Biochemist: The target is a PIN domain-containing protein from Coriobacteriia.

Its sequence is: MSVMRASRLLLDTNVWFDYFMGEGRSLQAIQGLIEAGLDGRTDLLYAPTSAKDLFYLIPRRLRSTDGSGGGKASASYRPAAWACVERMMELATAAPLSHAECELARMLRSTFGDFEDNLIVAAGETAKADYIVTNDKPLLTAAPEACITPERALALLALAR

The starting minibinder is: MSLEEAVYFAFVLPRNPDAIKELGLSDEEYKEMLDEAREVVEKNLSPQSALKQMALADLDEYS

Structure prediction before any mutation:
Amino acid sequence: MSVMRASRLLLDTNVWFDYFMGEGRSLQAIQGLIEAGLDGRTDLLYAPTSAKDLFYLIPRRLRSTDGSGGGKASASYRPAAWACVERMMELATAAPLSHAECELARMLRSTFGDFEDNLIVAAGETAKADYIVTNDKPLLTAAPEACITPERALALLALAR
Amino acid sequence: MSLEEAVYFAFVLPRNPDAIKELGLSDEEYKEMLDEAREVVEKNLSPQSALKQMALADLDEYS
């Protein structure tokens, strides 16, 4: 652990969501991380569960933006969801999720009781991510050695040049 | 044009020539529809949105 690297960064769902929607207080740092990935200064990772979550969340937000409120309109915003998932897959490499990561997530239950968070931590371990990048305060508190904010990840990249 | 339709023009139509033909539009009418979709995307999505930038890039590439 003596080397503080940010060579492999697993971005959680909300980081990807804020990037695509252009939202949140960390947006500038997130954009800096995406730029660093494009420039080859870091390797970005995504969890396949984030692809699934984005496919649901993007149309939901777009319906909220246009004021329609819901219903079958989420199906008609699917092209945007596809575009975002595909772009994420262009920008980042999948952290594999298999039975092994579910078992690790289950074993982590004794430390942190949120299976979805434990699954992301497990994916990061298997993919040898240096950090999981998140703004989720419970996750940052529960796994401070594995998780950092977008701002801190960007600061680590600046130190490495 | 609705935001929903503009999203379809940005992300589906350019990659589906058969769907473009089924619209029955002249080249000029199709270009006009793409220009309208561009305006809707500009108006309704956040300037900082990567989704907006992706939509605009696709509309520009295939116009």
């Amino acid at each position: 652990m003596s080397v503080m690297r940010a060579s492999r960064l697993l971005l959680d769902t909300n980081v990807w969501f804020d990037y695509f929607m252009g939202e949140g207080r960390s947006l500038q740092a997130i954009q800096g991380l995406i730029e660093a990935g494009l420039d080859g200064r870091t390797d970005l990772l995504y969890a396949p569960t984030s692809a699934k979550d984005l496919f649901y969340l993007i149309p939901r937000r777009l319906r909220s933006t246009d004021g329609s409120g819901g219903g079958k309109a989420s199906a008609s915003y699917r092209p945007a969801a596809w575009a975002c998932v595909e772009r994420m897959m262009e920008l980042a490499t999948a952290a594999p999720l298999s039975h092994a990561e579910c078992e690790l997530a289950r074993m982590l239950r004794s430390t942190f009781g949120d299976f979805e968070d434990n699954l992301i931590v497990a994916a990061g371990e298997t993919a040898k991510a240096d950090y999981i990048v998140t703004n989720d305060k419970p996750l940052l508190t529960a796994a401070p050695e594995a998780c950092i904010t977008p701002e801190r990840a960007l600061a680590l990249l600046a130190l490495a040049r | 044009m609705s935001l929903e339709e503009a999203v379809y023009f940005a992300f589906v139509l350019p990659r589906n020539p058969d769907a473009i033909k089924e619209l029955g539009l002249s080249d000029e009418e199709y270009k006009e529809m793409l220009d309208e979709a561009r305006e809707v995307v500009e108006k309704n999505l956040s300037p900082q949105s990567a989704l907006k930038q992706m939509a605009l890039a696709d509309l520009d590439e295939y116009s």

The structures and binding effects we discuss, however plausible, are computed predictions rather than measurements.

The first mutant carries L3D, L45A, Q48E and A50L. Binder L3 touches target Y77, L45 grazes target L62, Q48 meets target L27 and Q31, and A50 hydrogen-bonds to target Y19 and F20, backbone to backbone. Is the binder predicted to engage more strongly?

Structural biologist: No, far less strongly, with no reliable placement in the prediction. Burying new charges or crowding position 50 could be responsible, but these effects can't be separated.

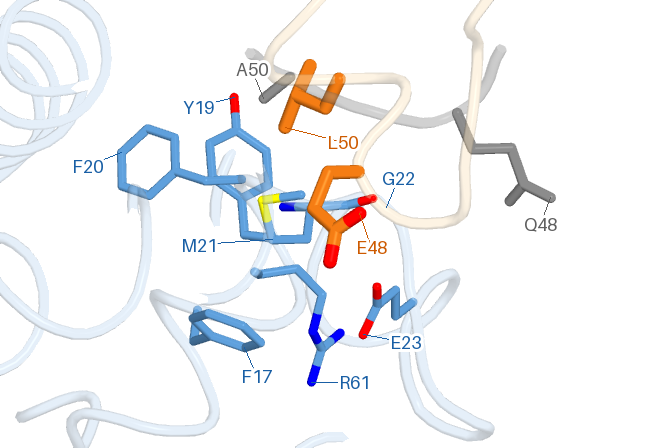
A50L and Q48E overlaid on the parent's pose near target Y19, F20 and E23, with old side chains gray, new ones orange and target residues blue. The close-ups each come from a single predicted structure, whose polar contacts are dashed; the text counts only contacts that most of the models share.

Biochemist: Binder F11 lies against target P79, A80 and A83, S49 bonds to target F20's backbone, and M54 rests on target F20, A83 and R87. Do F11Y, L45Y, S49N and M54S strengthen or weaken the modelled complex?

Structural biologist: They weaken it greatly, leaving no convincing bound model. Adding a hydroxyl at 11 and removing methionine at 54 may both suit this largely nonpolar surface poorly.

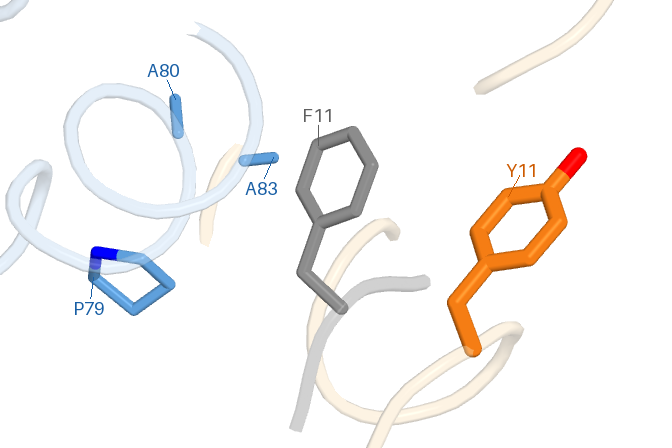
F11Y overlaid on the parent's pose beside target P79, A80 and A83.

Biochemist: How would you characterise L3V, V7F, F11I and A50R? Binder V7 sits against target Y77 and A80.

Structural biologist: Severely impaired predicted binding, without a trustworthy pose. Phenylalanine and arginine may be too large for sites that hold valine and alanine.

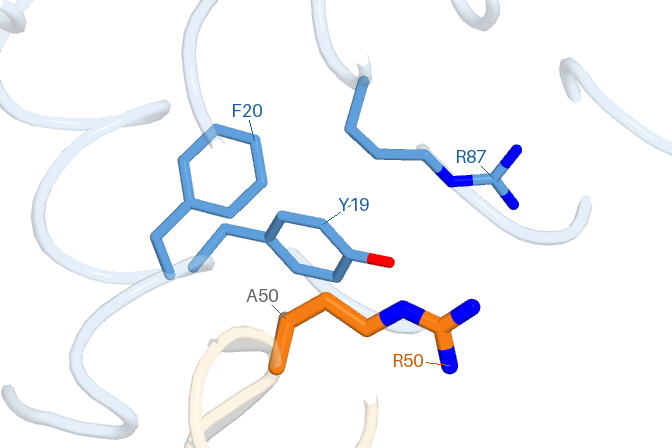
A50R with target Y19, F20 and R87.

Biochemist: Binder Q48 leans on target L27, and its backbone bonds to target Q31. Should we expect stronger engagement from Q48L alone?

Structural biologist: No, much weaker, and the prediction finds no dependable placement. Leucine can make the same backbone bond in principle, so the contacts don't explain this; perhaps it disfavors the loop's shape.

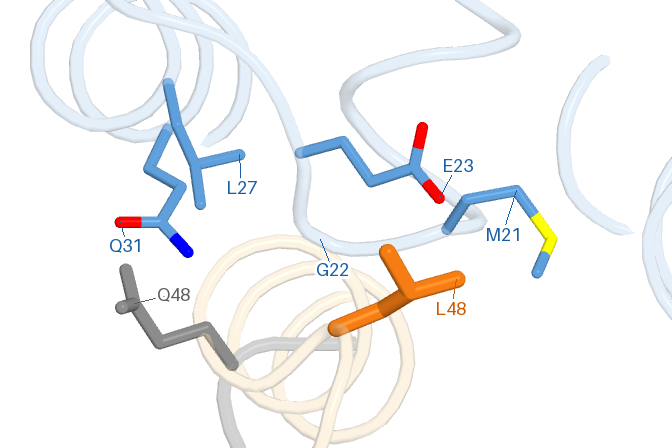
Q48L overlaid on the parent's pose near target E23, L27 and Q31.

Biochemist: Binder L51 nestles among target L62, A80 and C84, while binder D60 and E61 make no lasting contact. Do L51I, M54I, D60E and E61Y strengthen or weaken the predicted complex?

Structural biologist: They weaken it sharply, and its modelled arrangement becomes uncertain. Isoleucine is still hydrophobic, but branches nearer the backbone, which may spoil the fit.

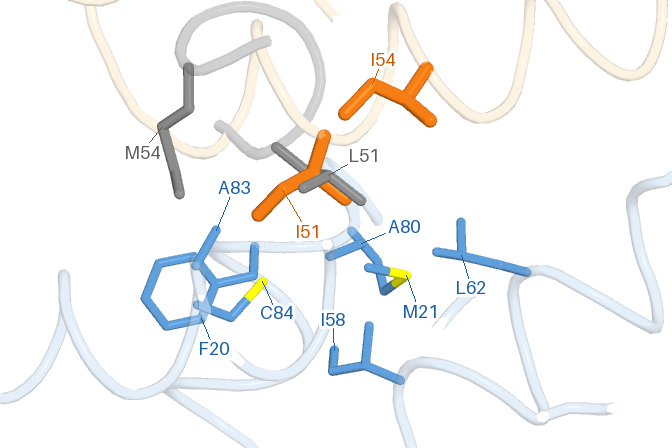
L51I and M54I among target F20, L62, A80, A83 and C84.

Biochemist: What is the outcome of E4S? Binder E4 lies against target S76 and Y77, hydrogen-bonding to the serine.

Structural biologist: Improved predicted binding, so this becomes the parent. S4 keeps both neighbors and trades that bond for one from its own backbone to target Y77. The smaller side chain may let the helix settle more comfortably.

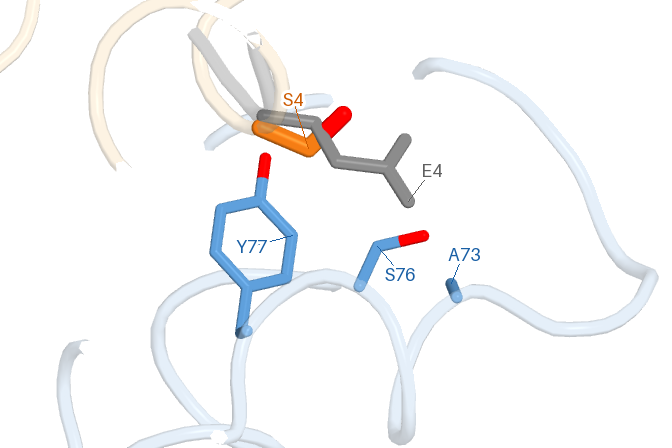
E4S beside target S76 and Y77.

Biochemist: Binder V7 now also touches target P79, and A50 and L51 still bond to target F20's backbone. Are V7L, A50S, L51E and M54G expected to tighten engagement?

Structural biologist: No, to loosen it greatly, with no credible docked model. Glutamate probably fares badly in leucine's nonpolar site, and glycine offers nothing to replace methionine.

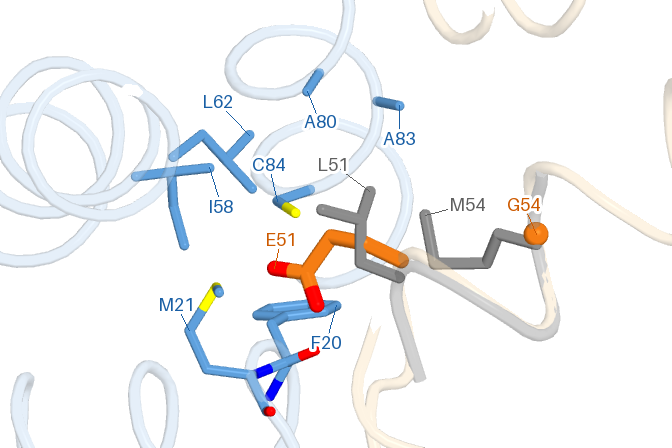
L51E and M54G overlaid on the parent's pose near target F20, L62 and C84.

Biochemist: Do S4E, F11L, P14L and Y62N strengthen or weaken the modelled complex? Binder S4 and F11 contact the target between S76 and A83; binder P14 and Y62 have no regular partners.

Structural biologist: They weaken it considerably in the prediction. L11 lets go of target P79, which binder Y8 picks up, and binder V7 loses target Y77. Losing the aromatic ring is a plausible cause, though it isn't isolated.

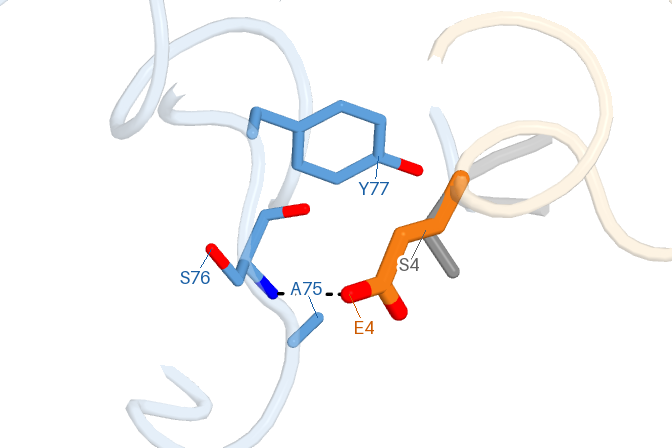
S4E with target A75, S76 and Y77.

Biochemist: Characterise M54E alone, replacing the methionine against target F20, A83 and R87.

Structural biologist: Impaired predicted binding. E54 forms a salt bridge with target R87 but leaves F20 and A83, and binder Q48 loses its bond to target Q31. The charge pair apparently can't repay the lost nonpolar packing.

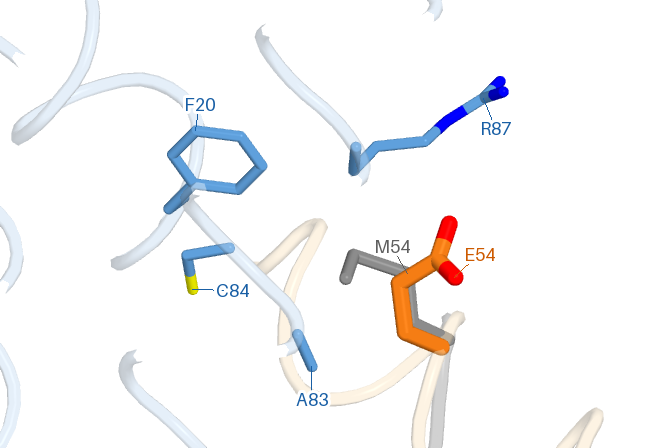
M54E with target F20, A83 and R87.

Biochemist: Will M54G, removing that side chain altogether, give stronger modelled engagement?

Structural biologist: No, far weaker in the model. G54 holds no persistent contact, and binder S4's bond and V7's packing with target Y77 disappear. Methionine may help seat the whole binder.

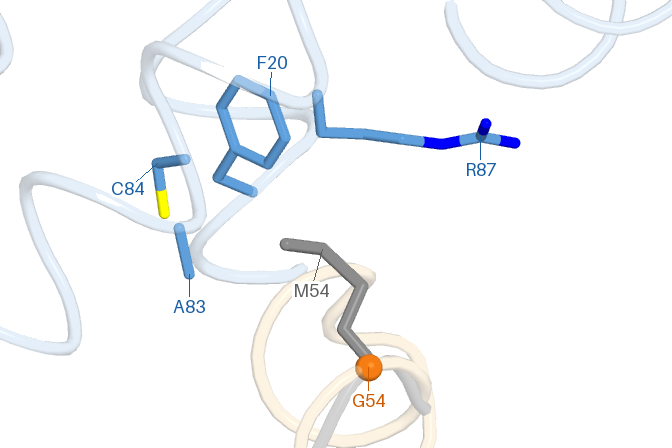
M54G beside target F20, A83 and R87.

Biochemist: Do S4M, Q48V, S49T and M54D strengthen or weaken the predicted complex? The old residues touch target Y77, L27, M21 and F20 respectively, among others.

Structural biologist: They weaken it drastically, and no clear pose is predicted. Aspartate probably can't replace methionine's packing, and branched side chains may strain the loop.

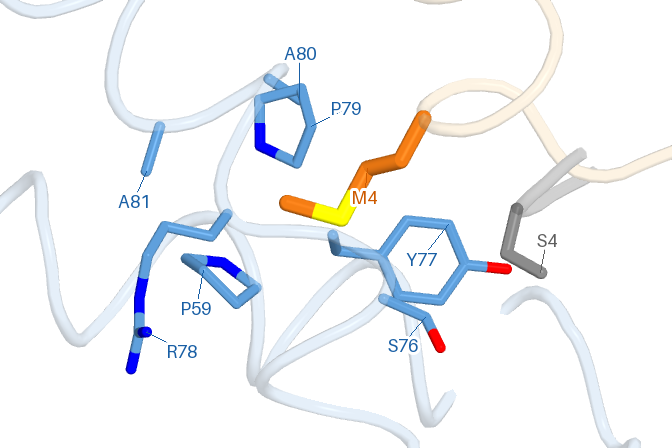
S4M overlaid on the parent's pose near target S76, Y77 and P79.

Biochemist: How do L3I, S4E, L45F and M54I fare? Binder L3 and S4 share target Y77, L45 skims target L62, and M54 reaches target A83.

Structural biologist: Predicted binding is badly impaired. I3 keeps target Y77, but E4 loses it, I54 loses target A83, and binder V7 slips off target A80. Isoleucine may lack methionine's reach.

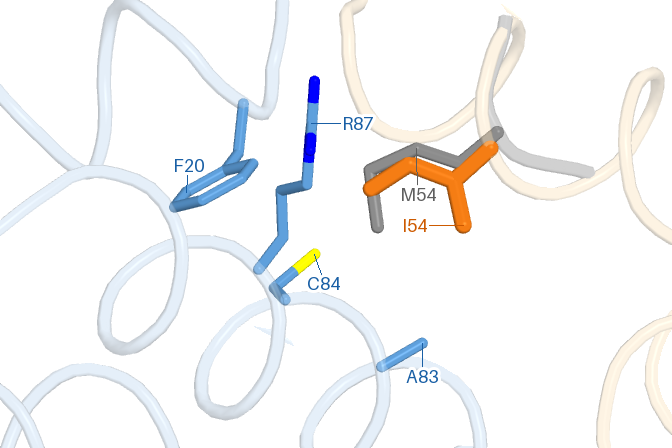
M54I near target F20, A83 and R87.

Biochemist: L3W, S4L, L51V and M54V change the pair on target Y77 and the pair around target F20. Is stronger engagement expected?

Structural biologist: No, much weaker, with the modelled position unresolved. Enlarging the first pair while shortening the second may upset the match of the surfaces.

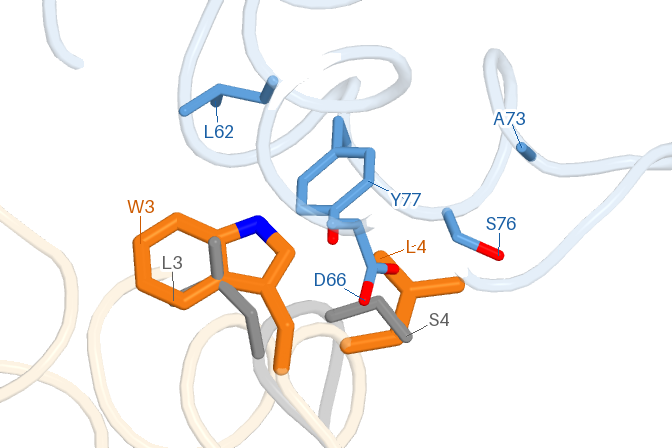
S4L and L3W overlaid on the parent's pose near target D66, S76 and Y77.

Biochemist: Binder S46 hydrogen-bonds to target G22's backbone, Q48 rests on target L27, and S4 and V7 meet target Y77. Do S4E, V7I, S46K and Q48G strengthen or weaken the modelled complex?

Structural biologist: They strengthen it in the prediction, and all pass into the new parent. K46 forms a salt bridge with target E23, while G48 keeps the backbone bond to target Q31. I7 lies on target Y77 and A80, and E4 bonds to target S76's backbone. The charge pair and glycine's conformational freedom may help, but no mutation can be credited separately.

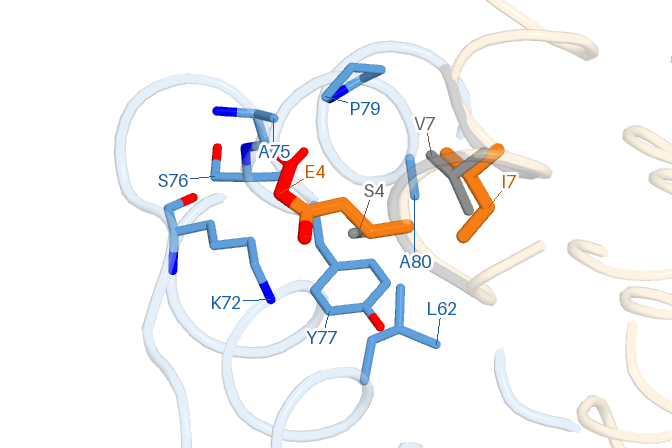
S4E and V7I with target A75, S76, Y77 and A80.

Biochemist: Characterise A50V. This alanine sits against target Y19 and F20, bonding to both backbones.

Structural biologist: Greatly impaired predicted binding. V50 still touches both, but its bond to target Y19 goes, as does binder G48's to target Q31. Even modest extra bulk seems to push the backbones apart.

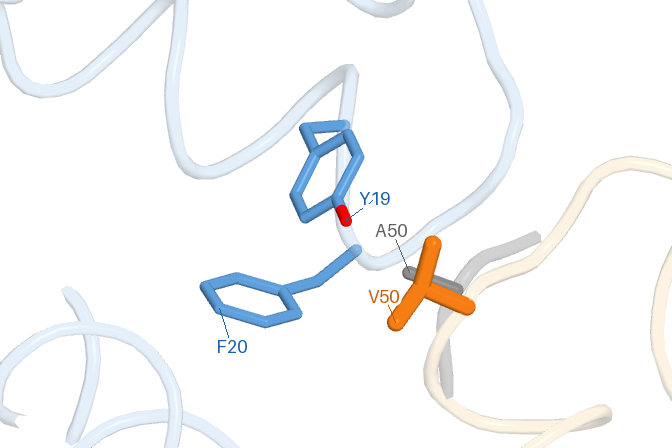
A50V against target Y19 and F20.

Biochemist: Are E4A, I7M, S49M and M54Q predicted to give a firmer hold? Binder E4 and S49 bond to the target backbone, while I7 and M54 supply packing.

Structural biologist: No, a weaker one is predicted. Those bonds vanish, and M7 loses target Y77. Q54 bonds to target A83's backbone but leaves F20, probably too little compensation.

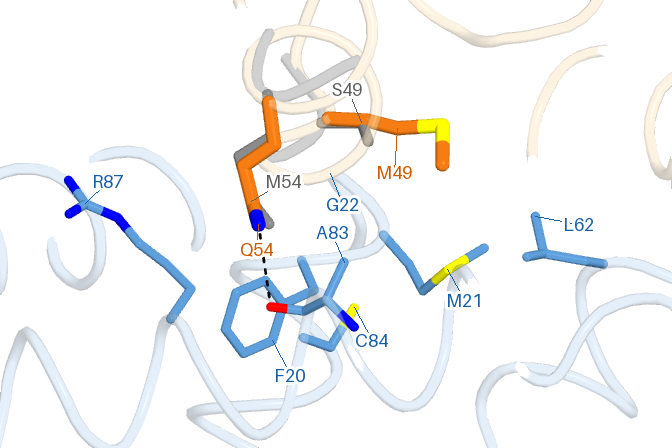
M54Q and S49M near target F20, M21, A83 and R87.

Biochemist: Do N16D, D18E, Y30K and K46P strengthen or weaken the computed complex? Of these binder residues, only K46 has a consistent partner, target E23.

Structural biologist: They weaken it in the model. P46 merely brushes target M21 and G22, and binder S49 loses its bond to target F20. Removing the salt bridge and stiffening the loop are the likely causes.

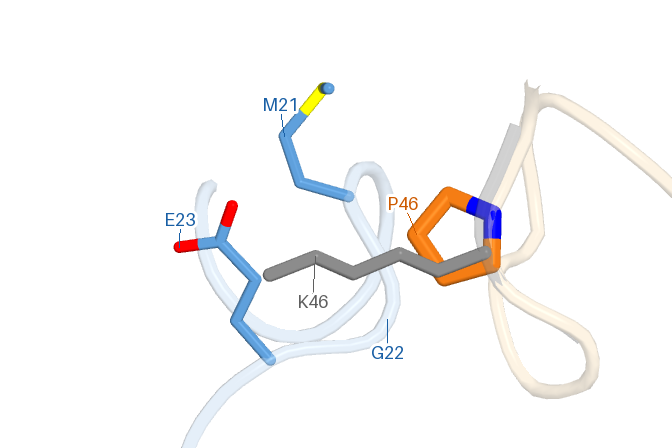
K46P beside target M21, G22 and E23.

Biochemist: What about L3Y, I7V, V12R and L51V? Binder L3 and I7 share target Y77, V12 touches target P79, and L51 reaches target L62, A80 and C84.

Structural biologist: Impaired predicted binding. Y3 gains target L62 and T65, but V51 leaves leucine's site for target F20 and M21, and binder K46 loses its salt bridge. Valine seems too short to fill that hollow.

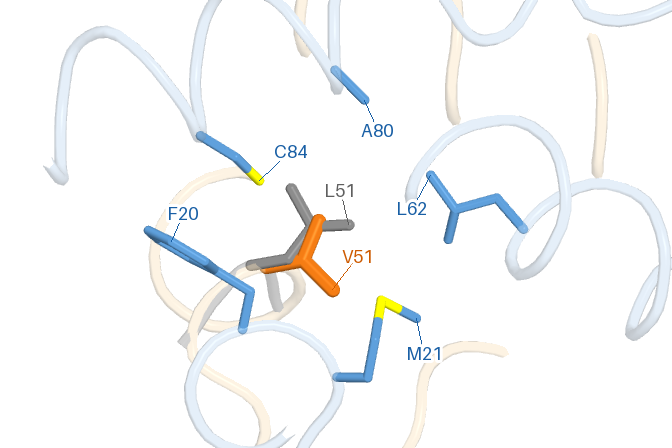
L51V among target F20, M21, L62, A80 and C84.

Biochemist: Binder E4 lies along target A75, S76 and Y77. Is E4Y expected to engage more strongly?

Structural biologist: No, about as strongly in the prediction, so the parent stays. Y4 reaches target D66, G69 and K72, while binder L3 and I7 lose target Y77. The gains and losses may cancel.

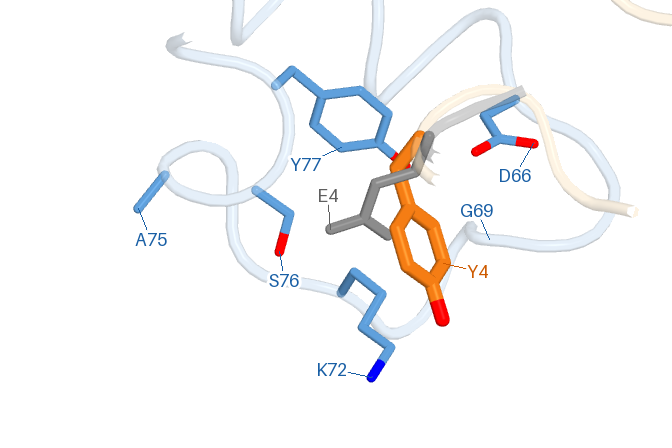
E4Y with target D66, G69, K72, S76 and Y77.

Biochemist: Which design is best overall?

Structural biologist: The one carrying V7I, S46K and Q48G, with position 4 back to glutamate. It is predicted to bind far better than the start, through a confidently modelled interface.

Its sequence is: MSLEEAIYFAFVLPRNPDAIKELGLSDEEYKEMLDEAREVVEKNLKPGSALKQMALADLDEYS

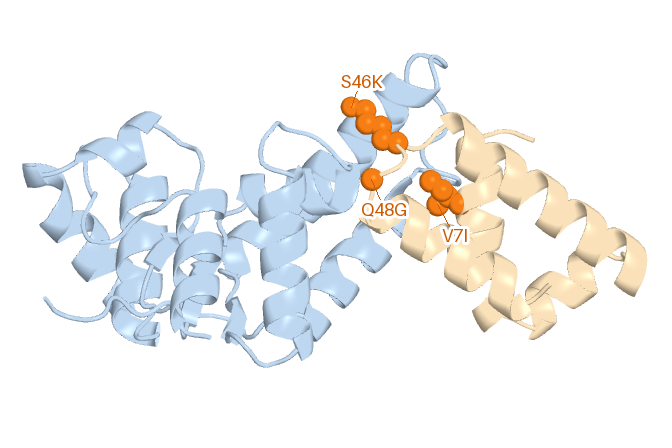
The whole final complex, with the target pale blue, the binder pale orange and side chains that differ from the start as orange spheres.

Biochemist: So what does this target want from a binder?

Structural biologist: The predictions favor closely fitted nonpolar side chains. In the binder's first helix, L3, I7, F11 and V12 cover target Y77, P79, A80 and A83. In its last helix, L51 fills the site by target L62 and C84, and M54 spans target F20, A83 and R87. Nearby, they favor serine at 49 and a small alanine at 50 for bonding to the target backbone, with lysine at 46 facing target E23 and glycine at 48, though those two are only seen together with other mutations. Position 4 is more forgiving, accepting serine, glutamate or tyrosine depending on context.

They disfavor leucine at 48, extra bulk at 50, and glutamate or glycine at 54. Less certainly, since the evidence comes from combined mutations, they also argue against proline at 46 and against replacing binder F11, S49 or L51.